# Replacements in a minibinder against a DddA-like toxin

The target is a DddA-like double-stranded DNA deaminase toxin from Pseudonocardiaceae, possibly one domain of it.

Target sequence: MGYRAKLDNPWPYGRPLQGWRLGDTGEQGDQELASGTTLTSGQIDPAYTAAVQRARELGLARGGFVPDIARHIEIKQASTMSAGETRSIVIGKDPCGIDPVTNVSCHRFLRYFLPPDATLIVYGPQGEPYRYEGKRTS

Starting binder: QTMKQKIRIHPNEFLKTLSKKDQKDVAKLEKEDPDLAEFFRVSVVAHYNPKMRALLIREGWRSADPH

Computed backbone of the complex, before any changes:
């Protein structure tokens, strides 16, 4: 796949993470994704604003503090999704907290940022899928 | 090698800067969702402890920088 072949493996230390949103059949979408609080224009990334808002709703952002994972691609994506949505993305690293294992990690806590019945599938640079599901409603 | 140094989490120093309502809400979170409370405490330490932050970046936190 062309966009996966463009992602470094391993991703260079200190380089802001990149990824792409994928279509329903695995095709690369137009939306390039990047970690951080701002777009390349310098404006605040609306996806970051959404992640901060979700962190506040969860009680994780208080007194001017915002958790650092709100800048991560997978957390920003989860925070922009609609209830019941399925979305796939590819990013230049595995979700944080898989290797090495960390308690403060996207892998452990991404599901809290997803709306109900939403599914986010995150592909790492080697093609490994990681599936995250929001709270199921019955 | 994995990090052998024990990093102490000191959430009480940051918690003292919060409003009384926020402190009460954090205590409530500890009871109702210990996993999210742990996430909050460790996130605070990682944010305010430069040594911990640097280690997390090296170990795969992808951007403590804006991008």
């Amino acid at each position: 796949m062309g966009y996966r072949a463009k992602l470094d493996n391993p991703w260079p230390y200190g380089r802001p993470l990149q990824g792409w949103r994928l279509g329903d059949t695995g095709e690369q979408g137009d939306q390039e994704l990047a970690s951080g609080t701002t777009l390349t224009s310098g404006q605040i990334d609306p996806a970051y604003t959404a992640a901060v808002q979700r962190a506040r709703e969860l009680g994780l952002a208080r007194g001017g503090f915002v958790p650092d994972i709100a800048r991560h691609i997978e957390i920003k994506q989860a925070s922009t999704m609609s209830a019941g949505e399925t979305r796939s993305i590819v990013i230049g690293k595995d979700p944080c907290g898989i290797d090495p294992v960390t308690n403060v990690s996207c892998h452990r806590f991404l599901r809290y940022f997803l709306p109900p019945d939403a599914t986010l599938i995150v592909y790492g640079p080697q093609g490994e899928p990681y599936r995250y599901e929001g709270k199921r409603t019955s | 090698q994995t990090m052998k140094q024990k990093i102490r989490i000191h959430p009480n120093e940051f918690l003292k800067t919060l409003s009384k309502k926020d402190q009460k809400d954090v205590a409530k979170l500890e009871k109702e969702d210990p996993d999210l409370a742990e996430f909050f405490r460790v996130s605070v330490v990682a944010h305010y402890n430069p040594k911990m932050r640097a280690l997390l970046i090296r170990e795969g936190w992808r951007s403590a920088d804006p991008h």

All structures and binding effects described here are predictions, not measurements.

## L36A

Problem: How does L36A look for binding?

Solution: Very poor; predicted binding deteriorates sharply. In binder helix 3, L36 nestles against target L60, F109 and Y112. With alanine, the binder cannot be placed reliably, suggesting that this hydrophobic patch needs a larger side chain. The starting design remains the running best.

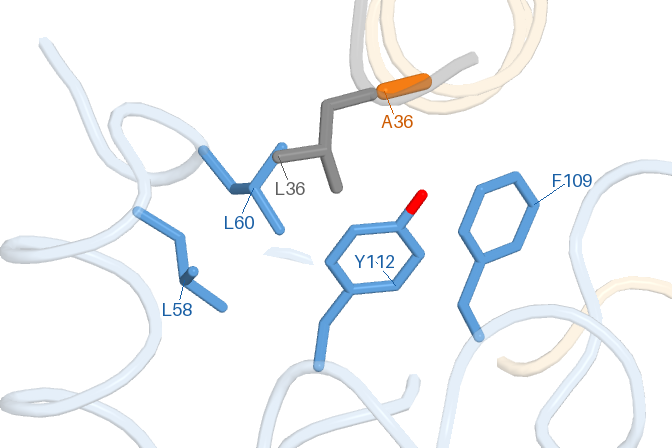
L36A laid onto the earlier pose beside target L58, L60, F109 and Y112, with the old side chain gray, the new one orange and target residues blue. Only one of the repeated predictions is pictured each time, with dashes for its possible hydrogen bonds; only those that persist from model to model count as bonds in the text.

## R62M

Problem: Would you expect R62M to help this binder engage the target?

Solution: Yes, it is predicted to help greatly. The binder's loop arginine contacts target L17 and K93, forms a salt bridge with E74 and hydrogen-bonds to the D94 backbone. Methionine only grazes target T102 and V104, but the pose shifts: binder W61 gains packing and a backbone hydrogen bond with target N103, while binder E38 loses its bond to N103. Binder R53 also escapes the like charge of target R71. The benefit may come from this repositioning. R62M is carried forward.

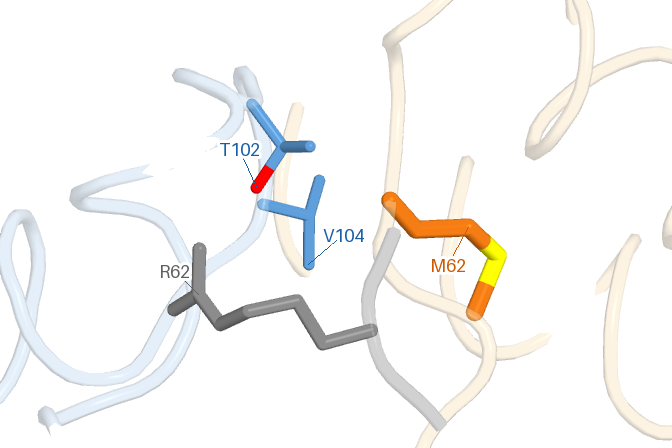
R62M near target T102 and V104, with the old binder laid onto the new pose.

## P11F

Problem: What happens to binding when the binder carries P11F?

Solution: Predicted binding improves. Neither residue at this helix 1 position keeps a steady target contact, so the effect is presumably indirect. Binder D33 gains packing and a hydrogen bond with target Y112, while binder E38 loses its salt bridge to target R108; such exchanges do not clearly explain the gain. P11F joins R62M in the running best.

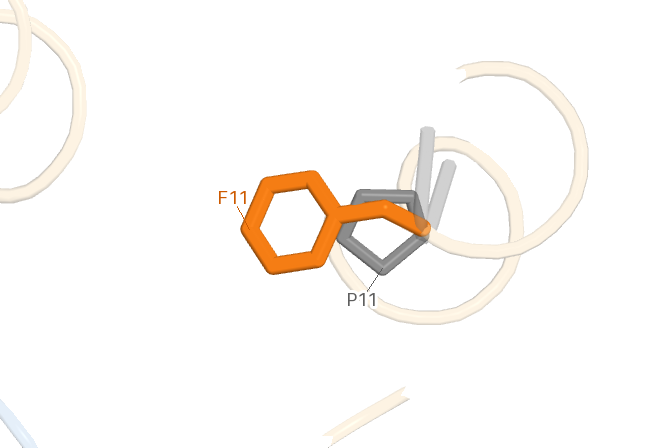
P11F, with no target residue close enough to be drawn.

## Y48N

Problem: Should Y48N go into the affinity-maturation round?

Solution: Optional; modelled binding seems unaffected. Binder Y48, in helix 3, rests against target F65. The smaller, polar asparagine gives up that contact, which appears dispensable. The running best keeps Y48.

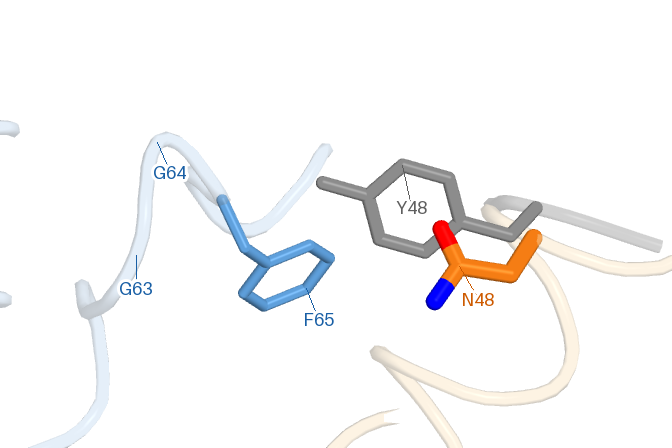
Y48N beside target G63, G64 and F65.

## V44A

Problem: How does V44A look for binding?

Solution: Poor; predicted binding deteriorates. Both residues contact target F65 from helix 3, but alanine probably covers less of the ring. Binder D33 also loses its packing against target Y112. Valine stays.

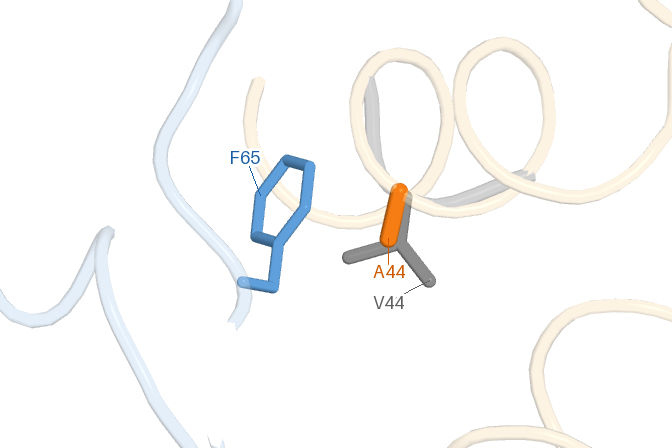
V44A next to target F65.

## G60D

Problem: Would you expect G60D to help this binder engage the target?

Solution: No, computed engagement seems unaffected. The binder's loop glycine skims target V101, T102 and N103, whereas aspartate lies against P100. Binder S63 gains contacts with target C96, G97 and T102, without evident benefit. The replacement is not kept.

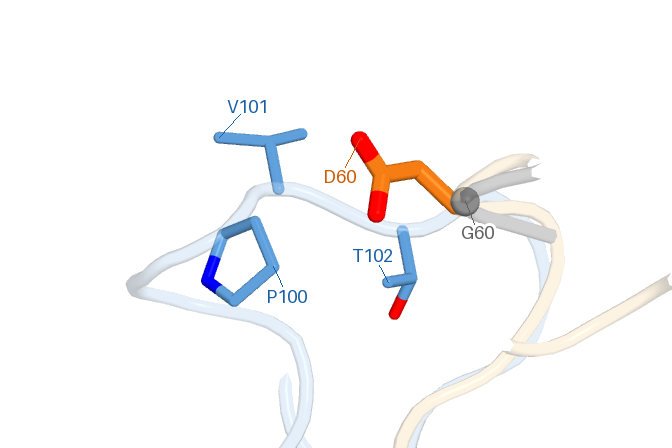
G60D with target P100, V101 and T102.

## Y48H

Problem: What happens to binding when the binder carries Y48H?

Solution: Binding is expected to stay level. Histidine's smaller ring only brushes target F65, where tyrosine packs against it. As with asparagine, loosening this helix 3 contact seems to cost little. The running best is unchanged.

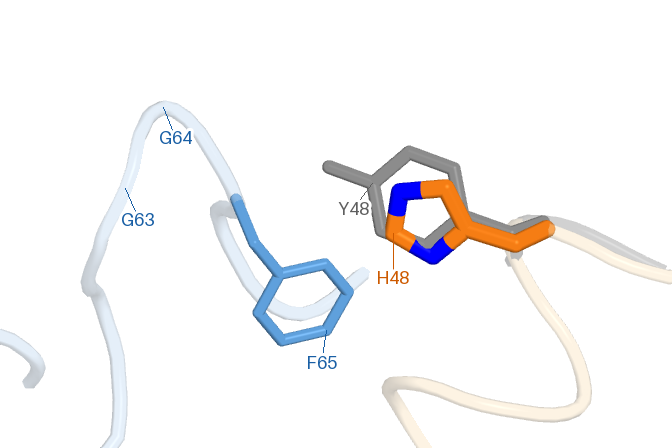
Y48H beside target G63, G64 and F65.

## F40D

Problem: Should F40D go into the affinity-maturation round?

Solution: Optional; predicted binding is about the same. F40, in binder helix 3, contacts target L60, R62 and F65. Aspartate keeps the L60 contact and forms a salt bridge with target R62, while binder D22 and D25 lose theirs. The new charge pair may offset the lost aromatic packing. F40 is retained.

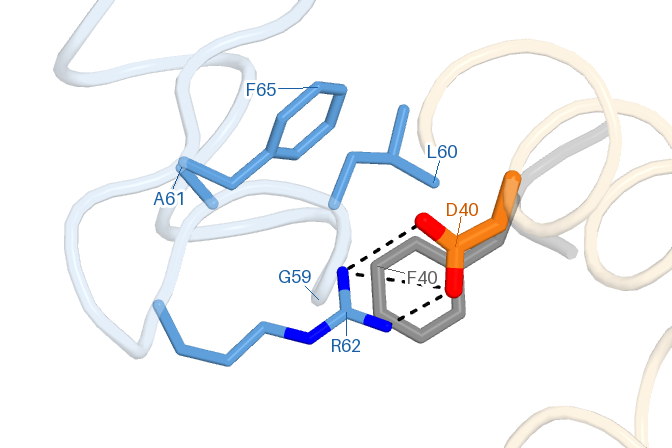
F40D among target G59, L60, A61, R62 and F65.

## D25E

Problem: How does D25E look for binding?

Solution: Unremarkable, with modelled binding unchanged. In binder helix 2, the longer glutamate preserves aspartate's salt bridge to target R62 but not its packing, suggesting that the exact fit matters little. D25 stays.

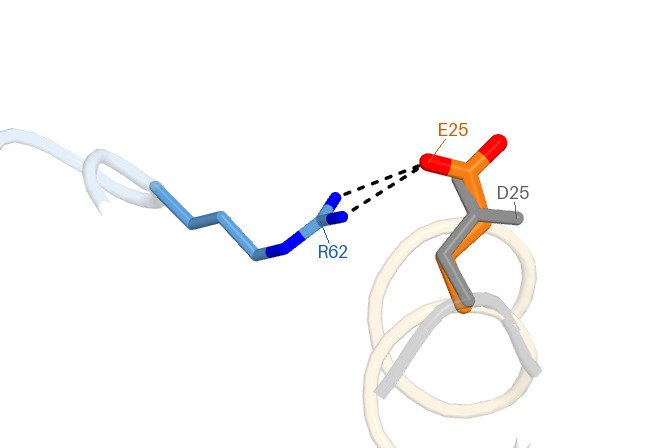
D25E next to target R62.

## D65R

Problem: Would you expect D65R to help this binder engage the target?

Solution: No, predicted engagement holds steady. The binder's loop aspartate hardly reaches target H72. Arginine lies against target H72, K93 and C96, pairs with the oppositely charged E74 and hydrogen-bonds to the D94 backbone. These added contacts leave the level outcome unexplained, and D65R is not adopted.

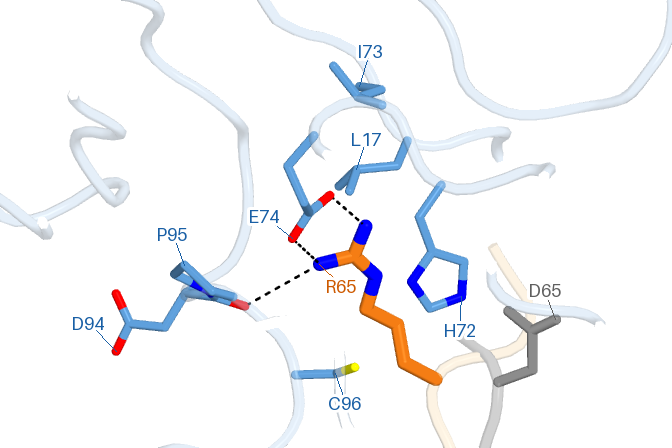
D65R with target residues including H72, E74, D94 and C96.

## G60Q

Problem: What happens to binding when the binder carries G60Q?

Solution: Computed binding stays level. Like aspartate, glutamine trades this loop position's faint contacts with target V101, T102 and N103 for packing against P100, which apparently adds little with or without a charge. Glycine remains.

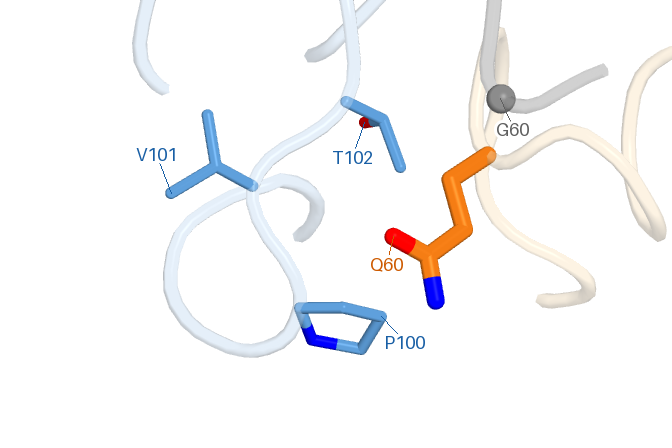
G60Q with target P100, V101 and T102.

## D22E

Problem: Should D22E go into the affinity-maturation round?

Solution: Optional; predicted binding seems unaffected. Glutamate keeps the salt bridge from helix 2 to target R62. Packing against that arginine is lost at binder positions 22 and 25 but gained at V26, perhaps an even exchange. The running best keeps D22.

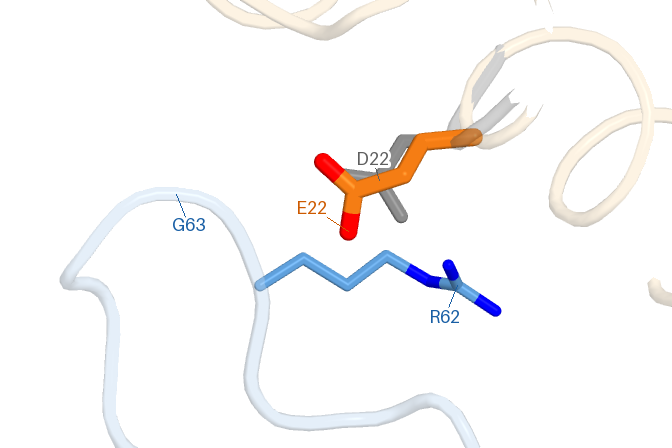
D22E near target R62 and G63.

## G60S

Problem: How does G60S look for binding?

Solution: Unremarkable, with no real change predicted. Serine, like glycine, only skims target V101, T102 and N103. This binder loop position seems tolerant of polar side chains, and the mutant is set aside.

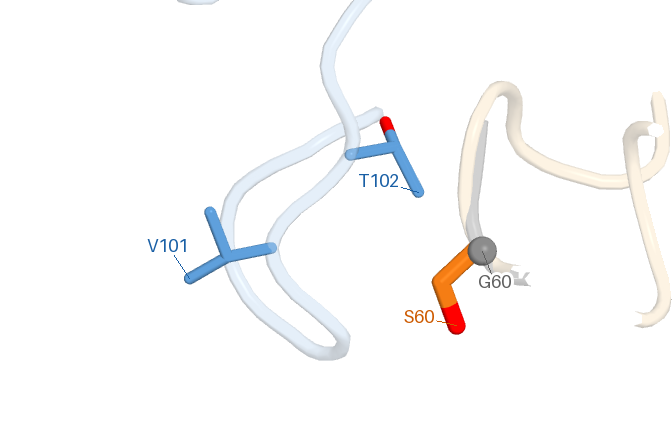
G60S near target V101 and T102.

## F39W

Problem: Would you expect F39W to help this binder engage the target?

Solution: No, it is expected to hinder engagement. F39, in binder helix 3, sits among target L60, I69, V104 and F109. Tryptophan keeps those partners and adds P67. Elsewhere, binder H67 gains a hydrogen bond to target H72, and binder D33 loses packing against target Y112. The larger ring may fit this hydrophobic pocket less comfortably. F39 stays.

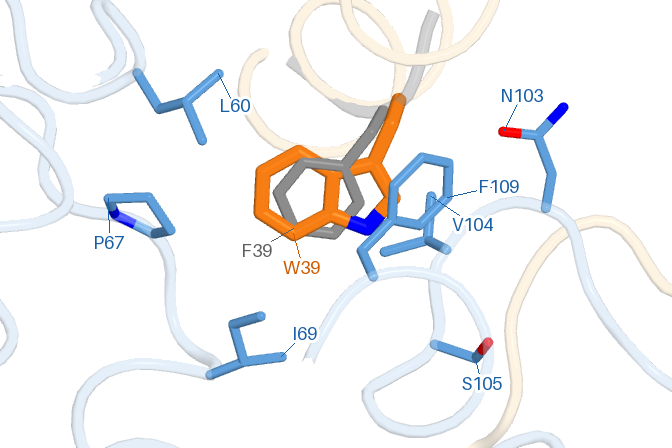
F39W among target residues including L60, P67, I69, V104 and F109.

## L36E

Problem: What happens to binding when the binder carries L36E?

Solution: Predicted binding deteriorates. Glutamate still reaches target L60 from helix 3 but loses leucine's contacts with F109 and Y112. Binder D33 also lets go of target Y112, although binder R53 gains a salt bridge to target D68. Together with L36A, this suggests that the patch needs both bulk and nonpolar character. Leucine is retained.

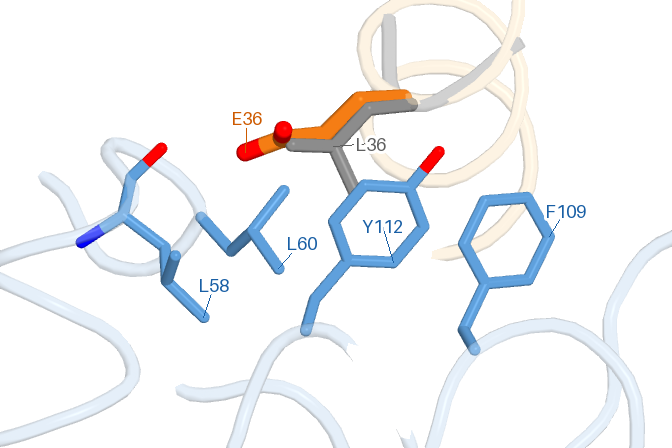
L36E beside target L58, L60, F109 and Y112.

## F39Q

Problem: Should F39Q go into the affinity-maturation round?

Solution: No; it severely undermines modelled binding. Glutamine contacts target N103 and F109 but loses L60, I69 and V104, probably because a polar amide suits the pocket poorly. Binder D33 loses its hold on target Y112, and binder D35 its salt bridge to target R108. The running best keeps F39.

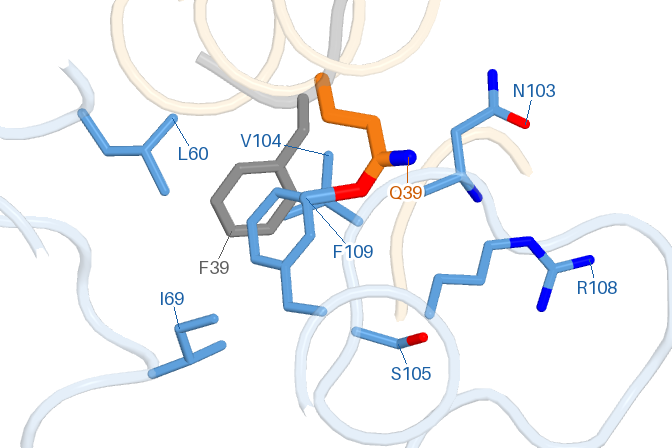
F39Q among target residues including L60, I69, N103, V104 and F109.

## What this target wants from a binder

The best design overall carries R62M and P11F and is predicted to bind far better than the start, with a confidently modelled interface.

Final binder: QTMKQKIRIHFNEFLKTLSKKDQKDVAKLEKEDPDLAEFFRVSVVAHYNPKMRALLIREGWMSADPH

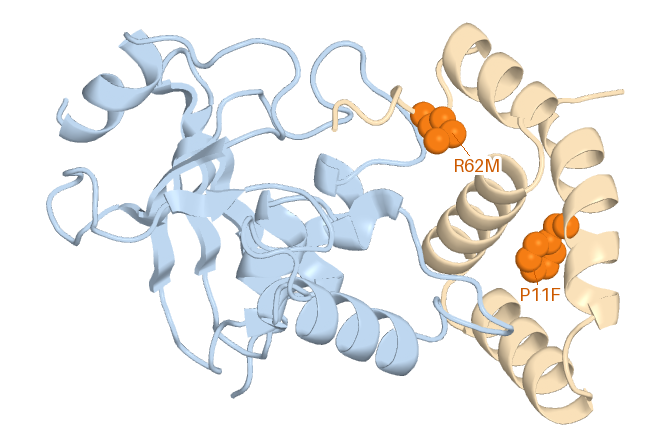
The final complex, with the target pale blue, the binder pale orange and the P11F and R62M side chains as orange spheres.

The predictions favor a hydrophobic face on binder helix 3: leucine at 36 against target L60, F109 and Y112, phenylalanine at 39 among target L60, I69, V104 and F109, and valine at 44 against target F65. Around this core, binder D22 and D25 pair with target R62, binder D35 pairs with target R108, and binder W61 forms backbone hydrogen bonds with target N103 and V104, though no mutant isolates the value of these bonds.

They also favor methionine over arginine at binder position 62 and phenylalanine over proline at 11, apparently for indirect reasons. Binder positions 22, 25, 40, 48, 60 and 65 tolerate the replacements tried, and extra contacts alone do not ensure better predicted binding. The changes to avoid are shrinking L36 or V44 to alanine, placing an acid at 36, and making F39 bulkier or polar.